# Design review: a minibinder for a Planctomycetota amino acid-binding protein

The target is an amino acid-binding protein from a Planctomycetota bacterium, possibly a single domain of it.

Target sequence: MIRKQLSFFLANKPGTWVRIGKAFKEGGVNILALTVSDTVDHAVVRLIVDDPQKALEILEERGLIVLEGEVLEIHLPNSPGKFLEIAEKCAAAGINIDYVYGSLPSQESREGTLYLHVSDLEKAQQVLS

Starting minibinder: NFNISIEEFTLEFLKEVFPDYPHIIKNSKKLVEFEVKKEIEKYGSSVEEAFKKLAERMSKRQGELLMRKIKEYAAQ

Structure prediction before any mutation:
């Protein structure tokens, strides 16, 4: 399944996330997944949300440049080697996995969810389907 | 001919988007430059092509502003 991802930089200081969280709560936007990559002065935030257009509007009103992208959403069972199967299929197809985020299942869950940013999204969707 | 540097073009674009918010321009400048440089490194795109691809990833308003700036500098 292809999901829209939103990317933006935040200043790396206290309170920044509280302001974003309040804005999303007031706007009725739910965060489904996120990852943050730290740099020297800034954090690169990548979000999956239930309403990407609303989230984009909220973030722009707060003076952010927000970039849209696409990631592959994959559900996989909690068992050894399941991510290896994904990685092997991508490698065999010449597809690079640029980054991955999400969670693997606990013993109490049946499946975890991963979000893959890949070099060839359509081919990855086809190969991994 | 697109002869402006990534850093100079990014700054000129962001000054139009956020004329009243200089601190936000600094953070957004780094994001835009990072994404443009990544596109060039990964695919060998020209600077102009990289900014065009970036414009497709923005909101309608910001993407249209970026495309207008691209056309202005490409016509030089």
């Amino acid at each position: 399944m292809i999901r829209k991802q939103l990317s933006f930089f935040l200043a790396n200081k206290p309170g920044t996330w509280v302001r974003i969280g309040k804005a999303f709560k007031e706007g009725g936007v739910n965060i489904l997944a996120l990852t943050v990559s730290d740099t020297v002065d800034h954090a690169v935030v990548r979000l999956i949300v239930d309403d990407p257009q609303k989230a984009l509007e909220i973030l722009e009103e707060r003076g952010l440049i927000v970039l849209e992208g696409e990631v592959l959403e994959i559900h996989l069972p909690n068992s050894p080697g399941k991510f290896l199967e994904i990685a092997e299929k991508c490698a065999a197809a010449g597809i690079n996995i640029d980054y991955v985020y999400g969670s693997l299942p606990s013993q109490e869950s049946r499946e975890g969810t991963l979000y893959l940013h890949v070099s060839d999204l359509e081919k990855a969707q086809q190969v991994l389907s | 001919n697109f002869n402006i540097s990534i850093e100079e073009f990014t700054l000129e674009f962001l000054k139009e988007v956020f004329p009243d918010y200089p601190h936000i321009i600094k953070n957004s400048k780094k994001l835009v430059e990072f994404e443009v440089k990544k596109e060039i490194e990964k695919y060998g795109s020209s600077v102009e092509e990289a900014f065009k691809k970036l414009a497709e990833r923005m909101s309608k308003r910001q993407g249209e502003l970026l495309m207008r700036k691209i056309k202005e500098y490409a016509a030089q």

All structures and binding effects here are computed, and only experiments could confirm them.

## Step 1: S28N

S28N is computed to be favorable. The starting serine, in binder helix 2, only rests against target I65. Asparagine keeps that contact, adds target L64, and hydrogen-bonds to the backbone of G63 and I65. Its longer amide side chain probably reaches polar groups on this target loop that serine cannot. Binder L31 loses touch with target F8, but the S28N design becomes the incumbent.

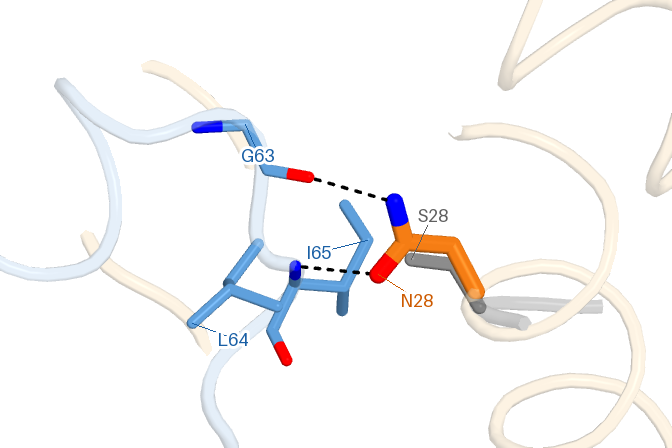
S28N beside target G63, L64 and I65, with the old side chain gray, the new one orange and target residues blue. In every panel, a dashed line is a polar contact in that particular model; the text follows the consensus of the predictions, so the two can differ.

## Step 2: E35D/R57L

E35D/R57L comes out far behind in the prediction. In the incumbent, E35 in helix 2 and R57 in helix 3 both lie against target L67. R57 also hydrogen-bonds to the backbone of target E68 through both its main chain and its side chain. Aspartate shortens one side chain, and leucine removes the other's hydrogen-bond donors. No reliable binding pose emerges, and the two effects cannot be separated.

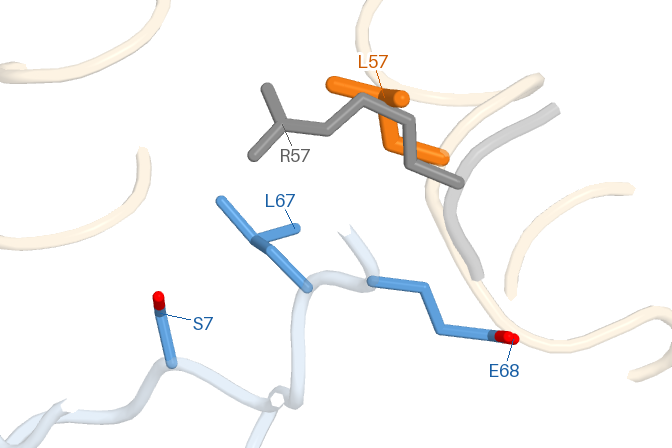
R57L with target S7, L67 and E68.

## Step 3: L54R/R57H

L54R/R57H is computed to be strongly unfavorable. L54, also in helix 3, helps cover target L67. Arginine brings a charge to that hydrophobic contact, while histidine at 57 has less reach than the arginine it replaces. Either could disrupt the site, but the modelled placement is too uncertain to show how.

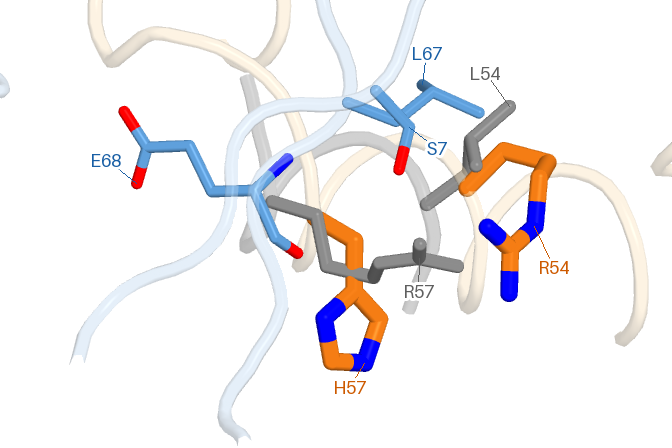
L54R and R57H near target S7, L67 and E68.

## Step 4: R57E/Q62A

With R57E/Q62A, the design comes out behind in the prediction. E57 retains the main-chain bond to target E68 but loses the side-chain bond and the packing against L67. In helix 4, alanine gives up Q62's hydrogen bond and packing with target E60. New contacts from binder K30 to target H42 and from binder F34 to target V44 apparently do not compensate.

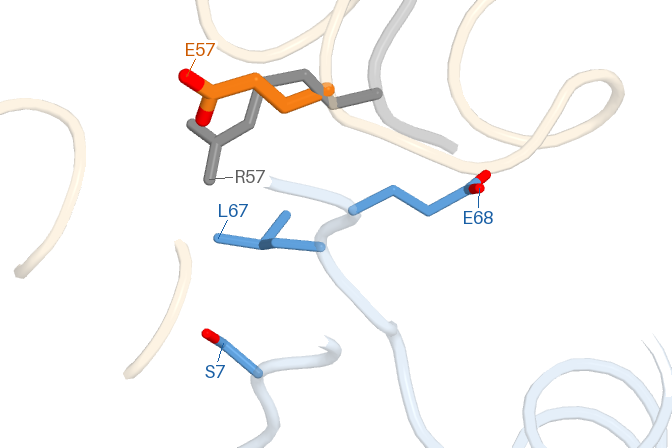
R57E alongside target S7, L67 and E68.

## Step 5: N28V

N28V is computed to be highly unfavorable, and the binder no longer settles into a dependable pose. Valine's branched, nonpolar side chain cannot make asparagine's hydrogen bonds to the backbone of target G63 and I65. As the only swap, it supports the inference that this spot needs a polar partner.

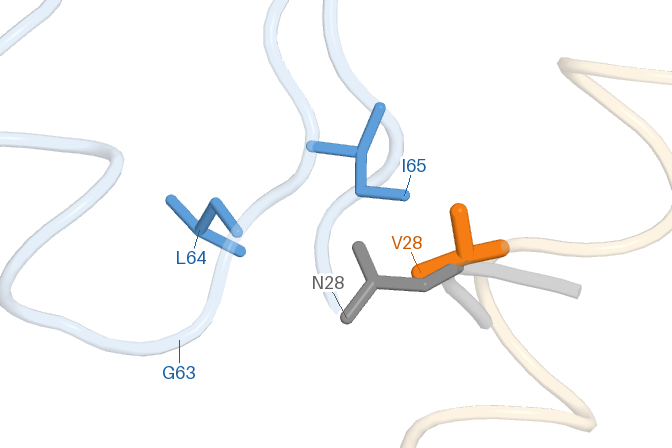
N28V next to target G63, L64 and I65.

## Step 6: K30R/R57A

The prediction puts K30R/R57A behind the incumbent. K30, in helix 2, lies against target F9 and forms a salt bridge with target D41. Arginine touches D41 and H42 but, despite its matching charge, keeps neither original interaction. A57 holds only the main-chain bond to target E68. Binder Q62 also trades its hydrogen bond to target E60 for contact with I65. Both swaps shed interactions, so either may contribute.

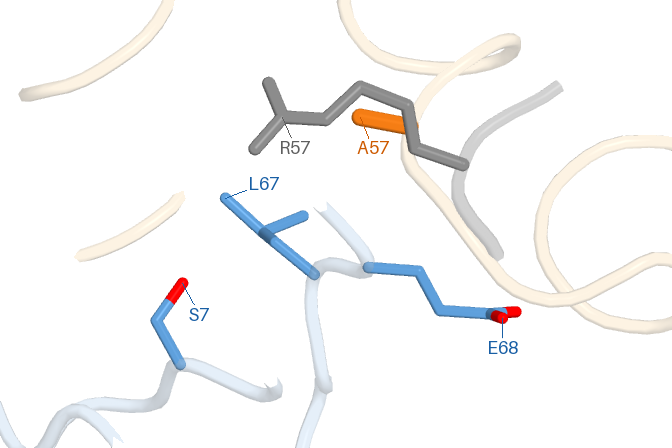
R57A near target S7, L67 and E68.

## Step 7: E35L

E35L is computed to be unfavorable. Leucine might seem a natural partner for target L67, yet it only grazes the residue that glutamate rested against. Other helix 2 contacts also disappear: N28 with target L64, K30 with target F9, and L31 with target L67. This suggests that the helix sits slightly differently, and added hydrophobicity brings no better fit.

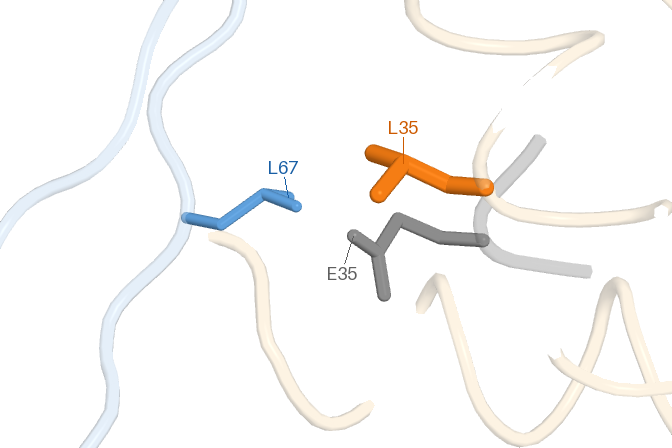
E35L beside target L67.

## Step 8: R57N

R57N comes out behind in the prediction. The main-chain bond to target E68 survives, but asparagine neither covers L67 nor makes the side-chain bond to the E68 backbone. Binder N27 and K30 gain contact with target H42, while binder Q62 loses its hydrogen bond to target E60. This swap isolates position 57 and suggests that arginine's length matters along with its ability to donate hydrogen bonds.

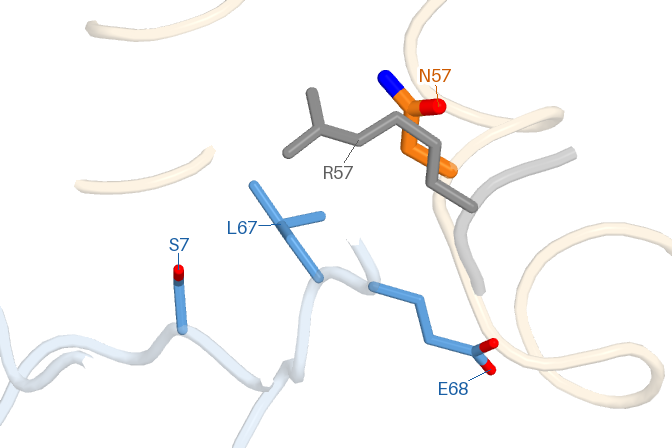
R57N with target S7, L67 and E68.

## Step 9: L14W

The computed effect of L14W is unfavorable. Position 14, in helix 1, touches target I65 as either leucine or tryptophan, so the large ring gains no new partner. Binder M58 shifts from target L67 to I65. That rearrangement may reflect crowding, though the contacts do not clearly explain the result.

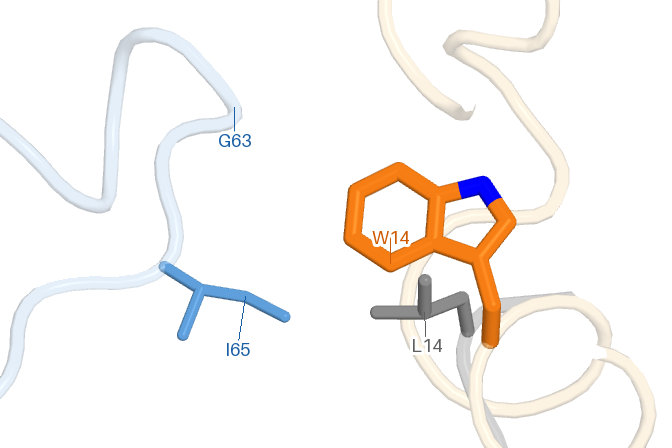
L14W near target G63 and I65.

## Step 10: N28L/R57K

N28L/R57K falls far behind in the prediction and yields no trustworthy pose. Leucine removes the amide that bonds to the backbone of target G63 and I65. Lysine preserves the charge at 57 but lacks arginine's broad guanidinium group. The result echoes N28V, so it says little about whether lysine alone would be tolerated.

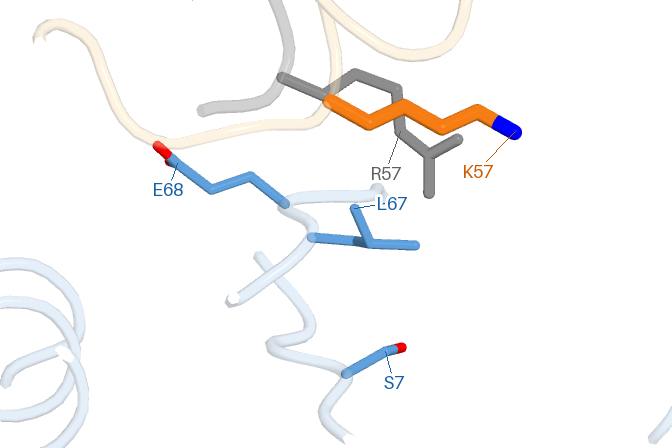
R57K beside target S7, L67 and E68.

## Step 11: L14D/R57A

L14D/R57A is computed to be unfavorable. Aspartate puts a charge where leucine meets hydrophobic target I65, and alanine removes the side chain that reaches target L67 and E68. The binder's placement is uncertain. R57A still allowed a pose when paired with K30R, which casts suspicion on D14 without isolating it.

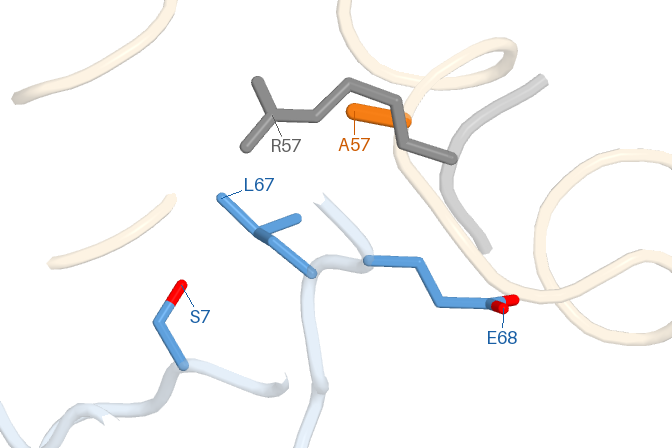
R57A alongside target S7, L67 and E68.

## Step 12: N28W/E35F

For N28W/E35F, the computed effect is strongly unfavorable. Both swaps put large rings on helix 2, replacing the amide at the target's G63–I65 backbone and the glutamate beside target L67. Lost hydrogen bonds and crowding are both plausible causes, but there is no credible pose in which to distinguish them.

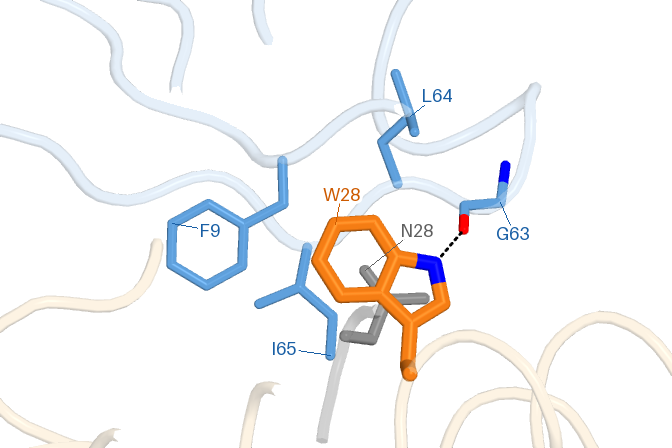
N28W with target F9, G63, L64 and I65.

## Step 13: K30Q/L31F

K30Q/L31F comes out ahead in the prediction. F31 keeps leucine's contacts with target F9, I65 and L67 and extends to the strand residues S7 and F8. Its flat ring appears to suit this broad, largely nonpolar surface. Q30 gives up the salt bridge to target D41, stays against F9, and gains packing and a hydrogen bond with H42.

Nearby, binder N27 bonds to the backbone of target F9, and binder V32 meets target I65. Neither swap is tested alone, so the gain belongs to the pair. Both join N28 in the new incumbent.

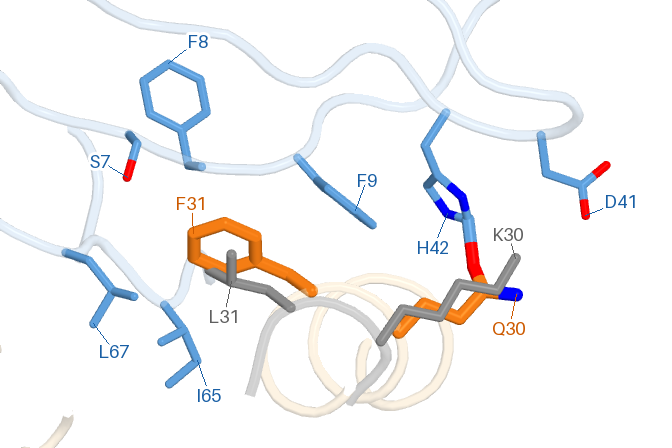
K30Q and L31F among target S7, F8, F9, D41, H42, I65 and L67.

## Step 14: N28L/Q30T

N28L/Q30T is computed to be very unfavorable. L28 still lies against target L64 and I65 but makes no hydrogen bonds to the loop's backbone. The shorter T30 keeps target F9 and loses H42. Binder F13 and I24 also lose target I65 and G63, respectively, and binder N27 loses its bond to target F9. Packing at 28 and 30 seems a poor substitute for the polar contacts, although the swaps act together.

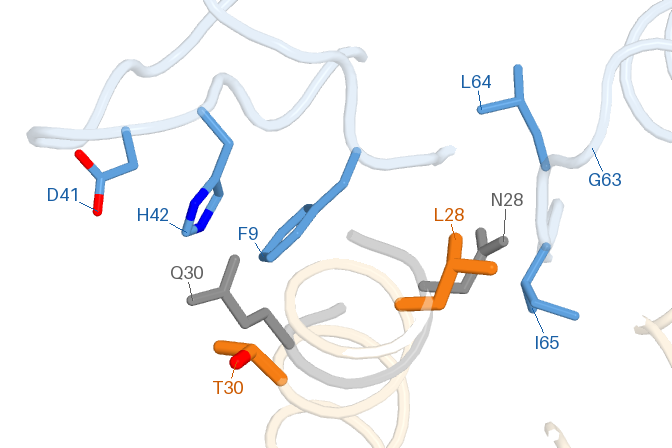
N28L and Q30T near target F9, D41, H42, G63, L64 and I65.

## Step 15: L14F/E35V

The prediction leaves L14F/E35V far behind. F14 still touches target I65, and V35 still touches target L67. Binder M58 gains contact with I65 while binder F13 loses it, and binder N27's bond to target F9 disappears. A potentially repulsive approach of binder K38 to target R46 goes away too. These mixed changes do not account for so large a drop.

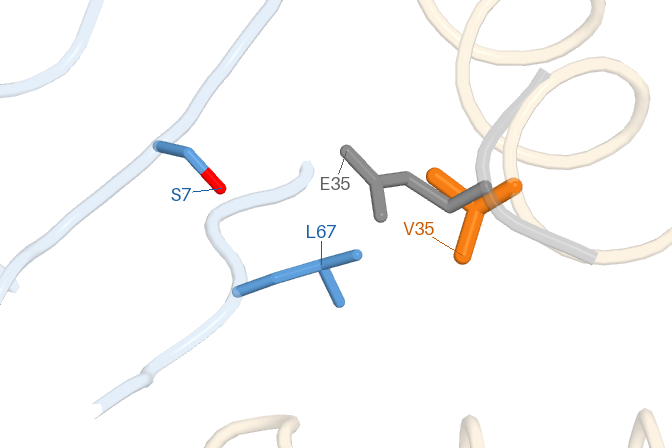
E35V with target S7 and L67.

## Step 16: Q62R/A74G

Q62R/A74G is computed to be favorable. In the incumbent, Q62 simply rests against target E60. Arginine keeps that packing, forms a salt bridge with E60, touches target I65 and hydrogen-bonds to the backbone of target L64. Its length and charge suit an acidic residue beside an accessible loop backbone.

Position 74, farther along helix 4, has no persistent target contact as alanine or glycine, and binder F13 loses touch with target I65. R62 offers the likelier explanation, but it is not isolated. Both swaps are kept.

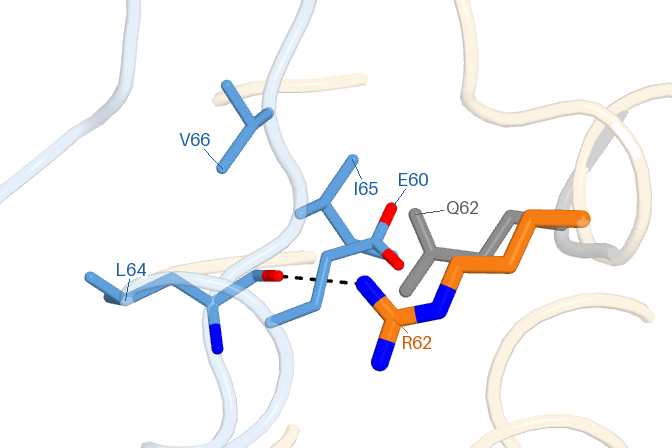
Q62R beside target E60, L64, I65 and V66.

## The resulting design: S28N/K30Q/L31F/Q62R/A74G

The best design overall carries S28N/K30Q/L31F/Q62R/A74G. It comes out far ahead of the starting minibinder in the prediction, with a confidently modelled interface.

Final sequence: NFNISIEEFTLEFLKEVFPDYPHIIKNNKQFVEFEVKKEIEKYGSSVEEAFKKLAERMSKRRGELLMRKIKEYGAQ

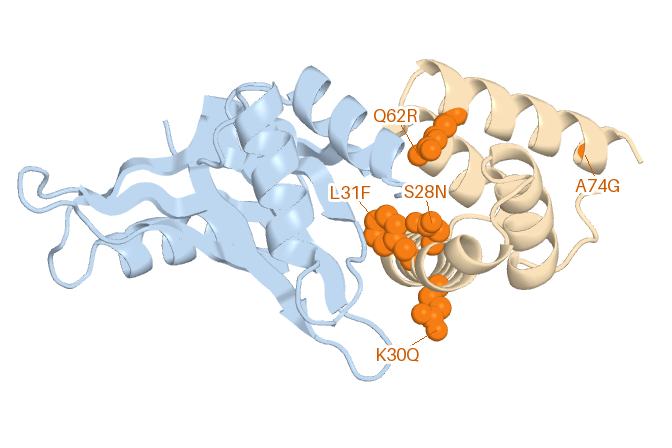
The whole final complex, with the target pale blue, the binder pale orange and the side chains that differ from the start as orange spheres.

## What this target wants from a binder

The predictions favor nonpolar coverage of target F9, I65 and L67, combined with hydrogen bonds to the backbone between target G63 and E68. Binder F31 spans the nonpolar surface. Binder L14, F18 and V32 help cover I65, binder L54 and M58 cover L67, and binder F34 meets target F9 and V44.

The clearest polar preferences are at binder positions 28 and 57. Position 28 favors asparagine, whose amide bonds to the backbone of target G63 and I65. Position 57 favors arginine, long enough to lie across target L67 and bond to the E68 backbone. Every replacement of N28 or R57 comes out behind in the prediction, though most are accompanied by another swap.

Around these, the predictions favor glutamine at 30, facing target F9 and H42, and arginine at 62, facing target E60 and the L64 backbone. Like F31, both are supported only as parts of pairs, and Q30's hydrogen bond to H42 is absent from the final model. Binder S59 bonds to target E60, and binder K42 forms a salt bridge with target D98. Binder K38 remains near the like-charged target R46, with no swap testing its cost.

The predictions argue against nonpolar residues at 28, shorter side chains at 57, and aromatic or acidic replacements for L14. They also favor keeping E35, although the contacts do not fully explain why. Added bulk appears in an improved design at 31, where it reaches more of the target, while at 14 it finds no new partner.